Student: How does a nanobody grip a site where greasy helical surfaces lie beside polar loops and charged arginines? The target is an SLH domain-containing protein from Paenibacillus.

Target sequence: MNGYADGSFKPNATITRAEMVTMISRVMNLSVLSTGARASYSDVSSGHWAADAIEQASSAKLIQGISASSFAPDRKAARAEAVTLILRALESDSKIKAMIEGL

Starting nanobody: QVQLVESGGGLVQPGGSLRLSCAASGFTSGILIWGWYRQAPGKQRELVARFILGGVKSYADSVKGRFTISGDNAKNTVYLQMNSLKPEDTAVYYCNAARDLLAGDEEDYDYWGQGTQVTVSS

Modelled complex:
């Protein structure tokens, strides 16, 4: 699983909301979970490197913005150990991944 | 739009057990993360446990091995089984919930209960 440009993952380091959702999208097939258009965020242009991941995760109702029109892609994701553990569990536990994808 | 109500608190001797429940009502579809936090007198509220996507569990180091979080989606309820209770577990326990997998800090949680008191004393 190559989730990062330099091959590193630092659970205690600051990562952004855009980076976190992109990592989720690499573990999960979000396009299968979503249908139709979801809310667009004024702070995420269609050319933003995470735009597809953000739209797909939002359409699958797995994330939401900080408001109806704002996602805050560069805001720190708080790096709570639970979020990091979710990513690791999804990578290593196919039962949890299948459950999420069957939603 | 969602109300969370905790129950199951009480007074218990050290070494004893309690089971907390958090019942949700209202429009609960889309809740992805459930959490339990606690606040002792004069202390900041702290994370105790999370129940994520109906299967992933995580715990604060101080409660690992003693506390178990679980959930019943059919009843819109999460539980915190607390075993081997210690005086330092004395606190008001709050459940909370989020519709966002990116929820990490207290401010990321959309809904909070009013709390239930747990007192561990001899």
């Amino acid at each position: 699983m190559n989730g990062y440009a330099d091959g590193s993952f630092k659970p205690n380091a600051t990562i952004t909301r855009a980076e976190m959702v992109t990592m989720i999208s690499r573990v999960m097939n979000l396009s299968v979970l979503s249908t139709g258009a979801r809310a667009s965020y004024s702070d995420v242009s269609s050319g933003h490197w995470a735009a597809d991941a953000i739209e797909q995760a939002s359409s699958a109702k797995l994330i939401q913005g900080i408001s109806a029109s704002s996602f805050a892609p560069d805001r720190k994701a708080a790096r709570a150990e639970a979020v990091t553990l979710i990513l690791r569990a999804l990578e290593s536990d196919s039962k949890i991944k299948a459950m999420i994808e069957g939603l | 739009q969602v109300q969370l109500v905790e129950s199951g608190g009480g007074l218990v001797q050290p070494g004893g057990s309690l089971r907390l429940s958090c019942a949700a009502s209202g429009f609960t579809s889309g809740i992805l993360i459930w959490g339990w936090y606690r606040q002792a007198p004069g202390k900041q509220r702290e994370l105790v446990a999370r129940f994520i996507l109906g299967g992933v569990k995580s715990y604060a180091d101080s409660v690992k091995g003693r506390f178990t979080i679980s959930g019943d989606n059919a009843k819109n309820t999460v539980y915190l089984q607390m075993n081997s209770l210690k005086p330092e577990d004395t606190a008001v326990y709050y459940c909370n919930a989020a519709r966002d997998l990116l929820a990490g800090d207290e401010e990321d949680y959309d809904y909070w209960g009013q709390g239930t008191q747990v007192t561990v004393s001899s």

Tutor: It has to cover nonpolar surface while finding partners for the polar groups it buries. All structures and outcomes here are computed predictions, not assay results. Numbering runs sequentially along each chain, without an antibody scheme.

At the start, the binder's CDR1 Leu32 touches target Leu62, while CDR2 Ile52, Leu53 and Val56 cover target Ile86, Ala89, Ile96 and Ile100. In CDR3, Asp100 and Asp108 form salt bridges with target Arg17 and Arg75, and Leu101 and Leu102 make largely nonpolar contacts.

Student: Every change is in the binder, and each mutant is compared with the running best. What do Gly30Ser, Gly55Ile and Gly104Glu do together?

Tutor: This mutant comes out behind in the prediction. Position 30 still has no stable contact, but Ile55 reaches target Met99 and Ile100, and Glu104 rests on target Ala78, which glycine only grazed. However, the pose shifts, breaking Asp100's salt bridge and bringing binder Arg50 near the like-charged target Arg79. Those costs may outweigh the gains.

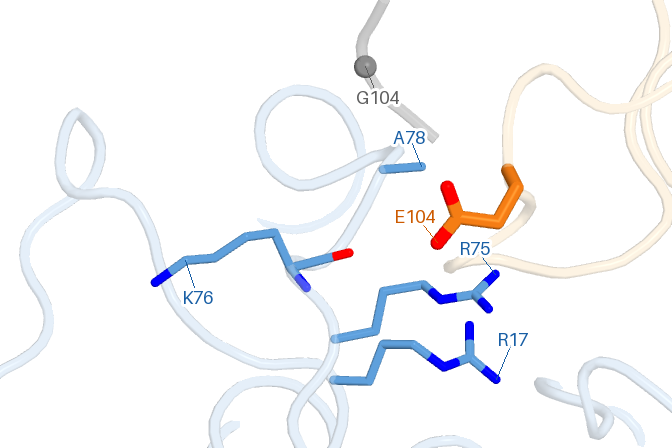
Gly104Glu near target Arg17, Arg75, Lys76 and Ala78, with the old binder overlaid on the new pose; old side chains are gray, new ones orange and target residues blue. In every panel, a dashed line is a polar contact in that particular model; the text goes by what most predictions agree on, which may be fewer bonds.

Student: What about Leu32Thr, Leu101Tyr and Gly104Ser?

Tutor: Computed binding goes down sharply, and no reliable pose emerges. Both leucines touched target Leu62, and Leu101 also met target Ile24. Disturbing that nonpolar cluster is a plausible cause, though the changes cannot be separated.

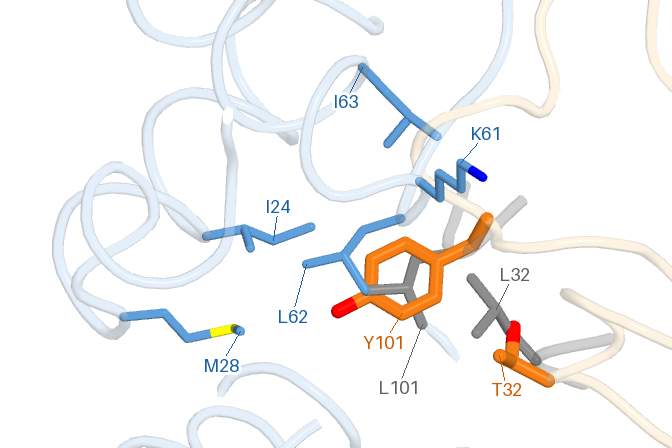
Leu101Tyr and Leu32Thr overlaid on the earlier pose, near target Ile24, Met28 and Leu62.

Student: And Leu32Ser, Leu53Phe and Gly104Arg?

Tutor: The calculation strongly disfavors them and cannot place the binder with confidence. Serine offers target Leu62 little nonpolar surface, phenylalanine reshapes the contact with target Ile100, and arginine adds bulk near target Ala78. Any could contribute.

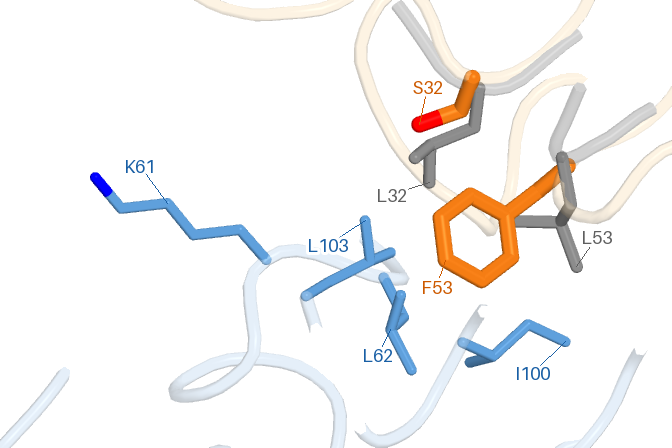
Leu53Phe and Leu32Ser overlaid on the earlier pose, near target Leu62 and Ile100.

Student: How does Leu53Tyr fare alone?

Tutor: It is far inferior by the score, with no dependable pose. Leucine lay against target Ile100, so I infer that a flat ring with a hydroxyl suits this spot less well than a branched aliphatic chain.

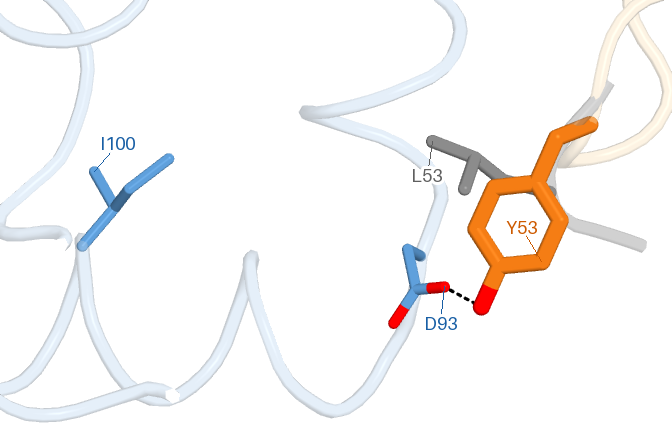
Leu53Tyr with target Asp93 and Ile100.

Student: What happens with Asp100Ser, Leu101Phe and Gly104Ala?

Tutor: The mutant falls far behind in the prediction, and its placement is uncertain. Serine cannot keep the salt bridge to target Arg17, and phenylalanine may fit poorly at target Ile24 and Leu62. Without a pose, neither explanation can be checked.

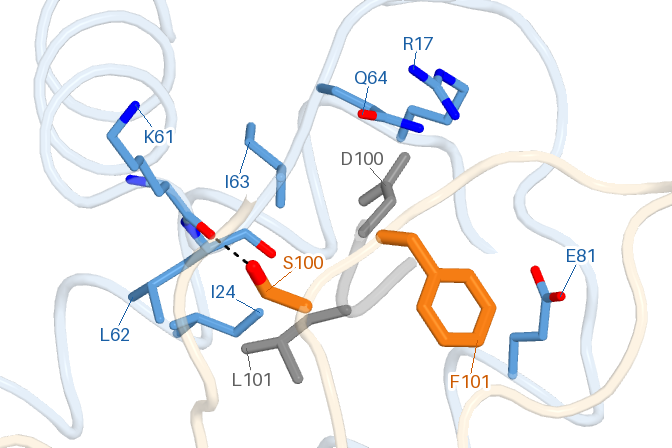
Leu101Phe and Asp100Ser with target Arg17, Ile24, Leu62 and Gln64.

Student: And Leu101Pro by itself?

Tutor: Computed binding drops steeply, leaving no credible pose. Besides its side-chain packing, Leu101 makes a backbone hydrogen bond with target Leu62. Proline lacks an amide hydrogen, restricts the backbone and reaches less far, so it may spoil both interactions.

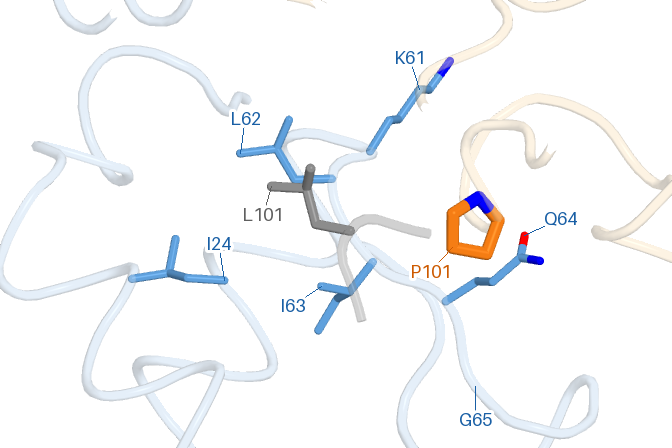
Leu101Pro overlaid on the earlier pose, near target Ile24, Leu62 and Ile63.

Student: What of Ser58Asn, Asp100Trp and Tyr109Phe?

Tutor: This mutant is superior by the score and becomes the running best. Trp100 gives up the salt bridge but spreads across target Lys61, Ile63 and Gln64. Phe109 settles on target Arg79, Ala82 and Val83, where tyrosine had no lasting contact. Asn58 loses serine's faint touch on target Leu85.

The pose also shifts: binder Ile33 and Arg50 reach target Ile86, and Ile52 reaches target Leu90, while Leu102 leaves target Phe71. Broader nonpolar burial probably helps, but no single change can claim the credit.

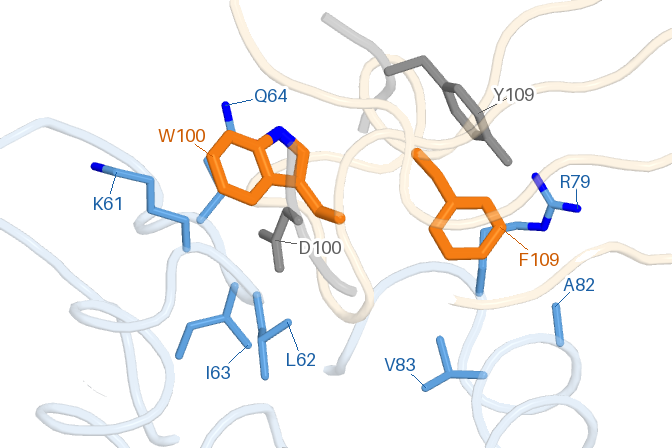
Asp100Trp and Tyr109Phe with target Lys61, Ile63, Gln64, Arg79, Ala82 and Val83.

Student: With those three carried forward, what does Gly104Ser do?

Tutor: Computed binding is about level, so glycine stays. Serine keeps the backbone hydrogen bond to target Gln64, adds another, and touches target Ile66. The extra contacts bring no clear gain, perhaps because they merely replace contacts with water.

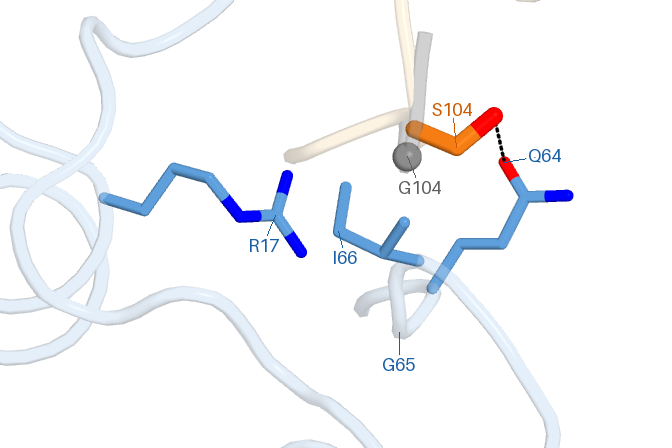
Gly104Ser with target Arg17, Gln64, Gly65 and Ile66.

Student: How about Leu102Ile, Phe109Gly and Asp110Lys?

Tutor: They are heavily disfavored by the calculation. Ile102 keeps most of leucine's contacts, trading target Ala77 for Val21 and Ile24. Gly109 loses all the ring's packing, and Lys110 turns a salt bridge with target Arg79 into a meeting of like charges. These last two look the likelier causes.

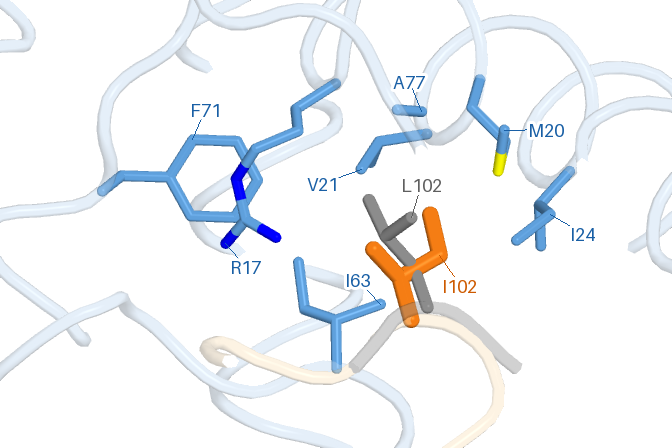
Leu102Ile with target Arg17, Met20, Val21, Ile24, Ile63 and Ala77.

Student: And Gly54Ala, Ala103Gln and Asp110Asn?

Tutor: These come out far behind in the prediction, without a trustworthy pose. Gly54 had no stable contact, and Ala103 hydrogen-bonded to target Arg17 through its backbone. Asn110 removes a charge paired with target Arg79, which may matter, though the larger side chains could also disturb their loops.

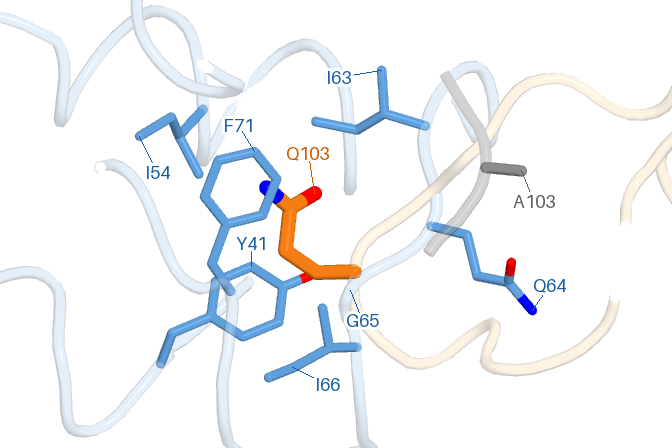
Ala103Gln overlaid on the earlier pose, near target Ile63, Gln64, Ile66 and Phe71.

Student: What does Leu53Gly do?

Tutor: Computed binding goes down a long way. Leucine's contact with target Leu90 disappears, binder Ile52 loses target Ile86, and Val56 loses target Asp93. Taken with the tyrosine result, this suggests that leucine's particular size and shape help seat CDR2.

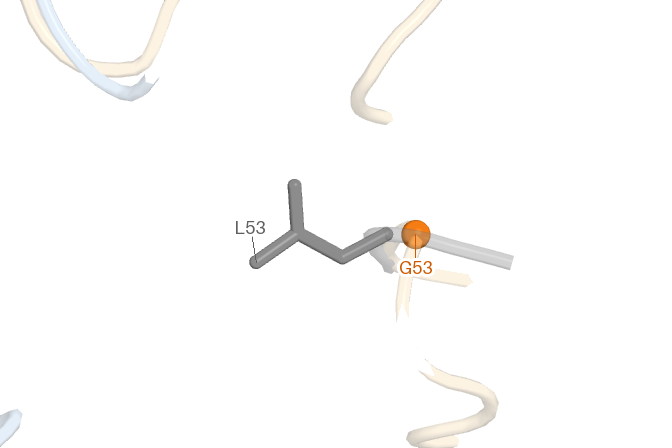
Leu53Gly with the old binder overlaid on the new pose, where no target residue is near enough to draw.

Student: What about Gly55Glu, Leu101Phe and Phe109Tyr?

Tutor: The mutant is much inferior by the score, and no convincing pose is found. Gly55 had no lasting contact. Phe101 again replaces the leucine at target Ile24 and Leu62, while Tyr109 adds a hydroxyl to a ring that lay against target Ala82 and Val83. Either could hurt.

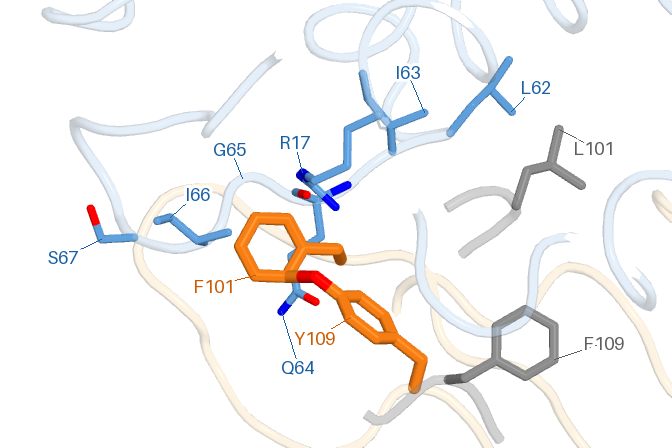
Leu101Phe and Phe109Tyr overlaid on the earlier pose, near target Arg17, Leu62, Ile63 and Gln64.

Student: And Arg50Ile, Leu101Val and Glu106Ile?

Tutor: The calculation disfavors this set by a wide margin and settles on no pose. Arg50 lay on target Ile86, and Glu106 on target Ala78 and Arg79. Valine may be too short to replace Leu101. Whatever the cause, greasier side chains do not guarantee better predicted binding.

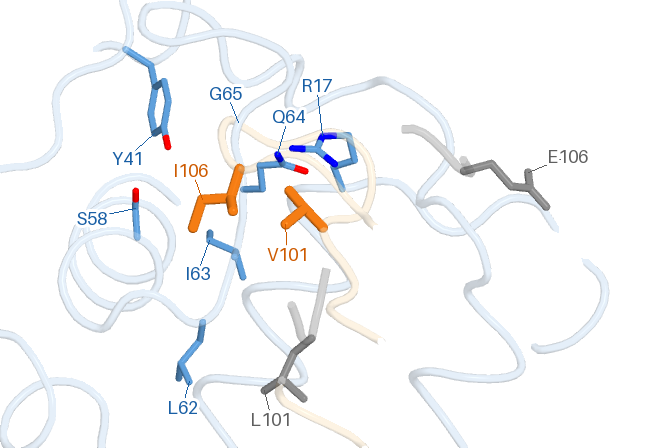
Leu101Val and Glu106Ile overlaid on the earlier pose, near target Arg17, Leu62, Ile63 and Gln64.

Student: How do Ala103Ser, Glu106Asp and Asp110Trp fare?

Tutor: Computed binding falls greatly, with the pose unresolved. Serine could in principle keep the backbone bond to target Arg17. Shortening one acid and replacing another with a bulky ring may leave target Arg79 poorly partnered.

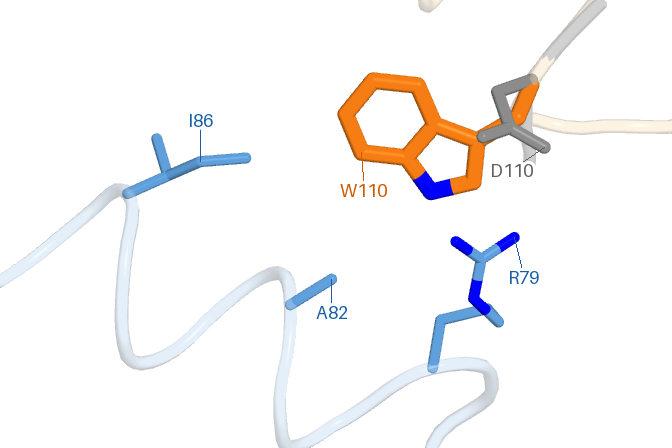
Asp110Trp overlaid on the earlier pose, near target Arg79, Ala82 and Ile86.

Student: And Glu106Phe alone?

Tutor: It lands far behind in the prediction, with no reliable placement. Glutamate sat against target Ala78 and Arg79, so a flexible, negative side chain probably suits that positive neighborhood better than a rigid ring.

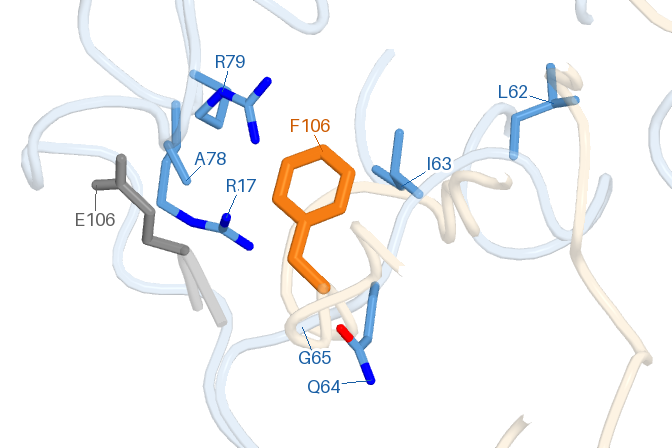
Glu106Phe overlaid on the earlier pose, near target Gln64, Ala78 and Arg79.

Student: What does Asp105Lys do?

Tutor: It is favored by the calculation and joins the running best. Aspartate only brushed target Gln64 and Ala78, and lysine only brushes Gln64 and Ile66, so direct contact does not explain the gain.

Elsewhere, binder Arg99 gains a hydrogen bond to the backbone of target Lys61, Gly104 pairs backbones with target Gln64, and Glu106 forms a salt bridge with target Arg79, though Phe109 leaves target Ala82. Reversing one charge in this acidic loop may help its neighbors settle.

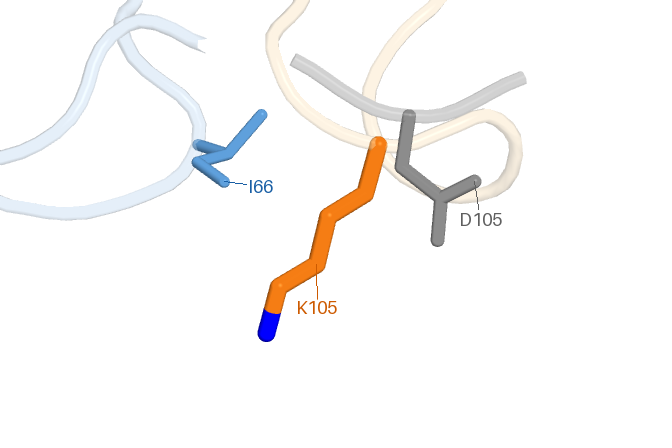
Asp105Lys with target Ile66.

Student: From there, what about Arg50Lys, Leu101His and Phe109Leu?

Tutor: They are greatly inferior by the score, and the pose becomes uncertain. All three alter packing, against target Ile86, Ile24 and Leu62, and Arg79 and Val83, respectively. Polar histidine is a suspect, since every mutant replacing Leu101 so far loses its pose, though only proline is tested alone.

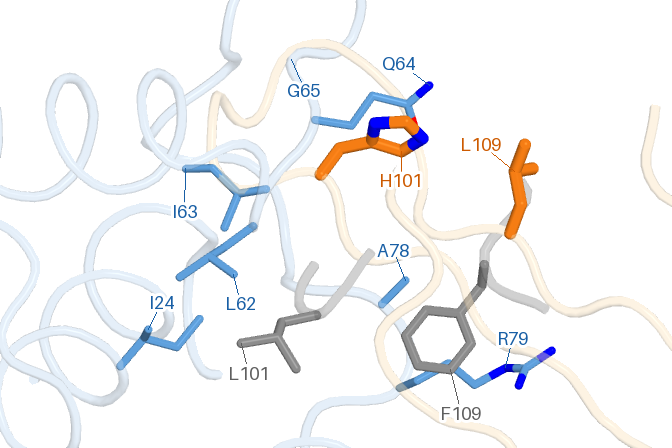
Leu101His and Phe109Leu overlaid on the earlier pose, near target Ile24, Leu62 and Arg79.

Student: And Leu53Met, Ala103Gln and Asp108Thr?

Tutor: Computed binding goes down markedly, with no dependable pose. Leu53 now nestles among target Met28, Leu90 and Ile100, where unbranched methionine may fit differently. Ala103 bonded to target Arg17 and Asp108 to target Gln64, so the cause remains open.

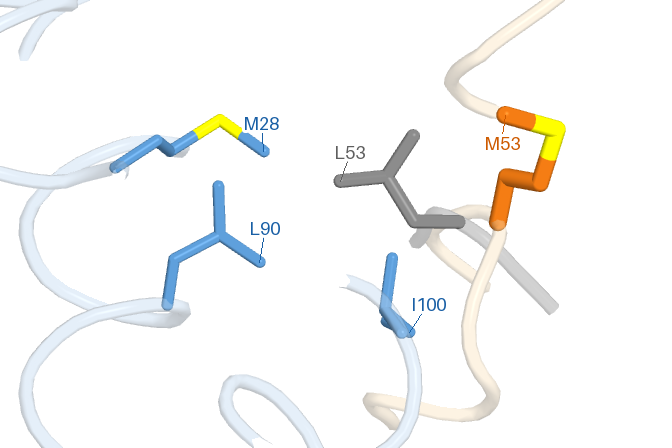
Leu53Met overlaid on the earlier pose, near target Met28, Leu90 and Ile100.

Student: What happens with Phe109Met?

Tutor: It comes out behind in the prediction. Methionine keeps target Arg79 but trades Val83 for Ala78, and binder Glu106 loses its salt bridge. The phenyl ring seems better at spanning the arginine and the valine.

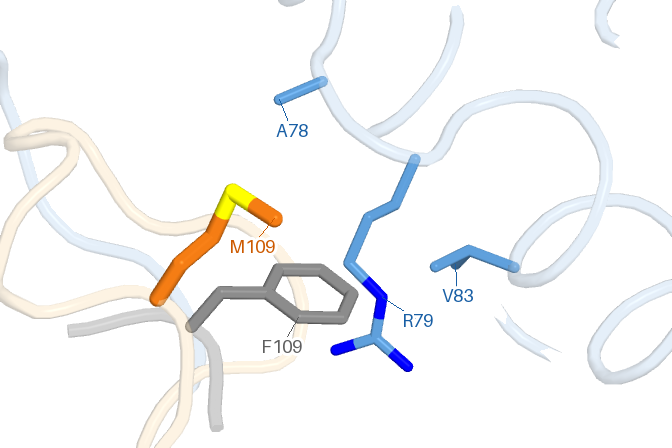
Phe109Met with target Ala78, Arg79 and Val83.

Student: Which design is best overall?

Tutor: The one carrying Ser58Asn, Asp100Trp, Asp105Lys and Tyr109Phe. It is far superior to the start by the score, although its predicted interface is only moderately confident.

Final nanobody: QVQLVESGGGLVQPGGSLRLSCAASGFTSGILIWGWYRQAPGKQRELVARFILGGVKNYADSVKGRFTISGDNAKNTVYLQMNSLKPEDTAVYYCNAARWLLAGKEEDFDYWGQGTQVTVSS

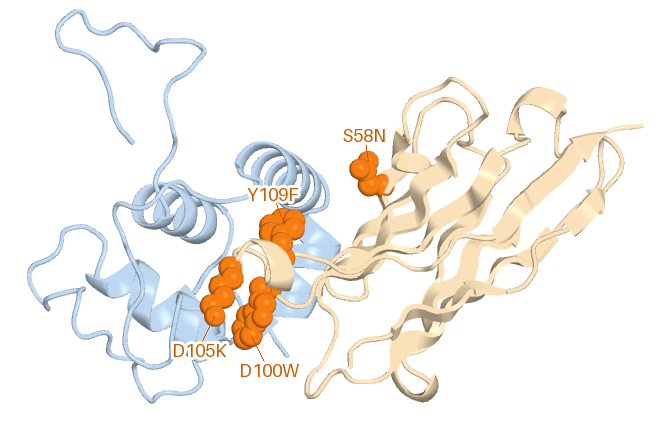
The whole final complex, with the target pale blue, the binder pale orange and side chains that differ from the start as orange spheres.

Student: So what does this target want from a binder?

Tutor: The predictions favor a CDR3 that follows the target loop from Lys61 to Gln64, with Trp100 lying across it and Leu101, Leu102 and Gly104 pairing with its backbone. The two leucines also cover target Met20, Ile24, Leu62 and Ile63. In CDR2, they favor aliphatic side chains at 52, 53 and 56 against the nonpolar patch around target Ile86, Leu90 and Ile100, especially leucine at 53. Around target Arg79, they favor Phe109 flanked by the acids Glu106 and Asp110, while position 105 does better as lysine than aspartate.

They disfavor proline at 101, tyrosine or glycine at 53, phenylalanine at 106 and methionine at 109. Other replacements of Leu101, and a positive charge facing target Arg79, also look risky, though that evidence comes only from combined changes.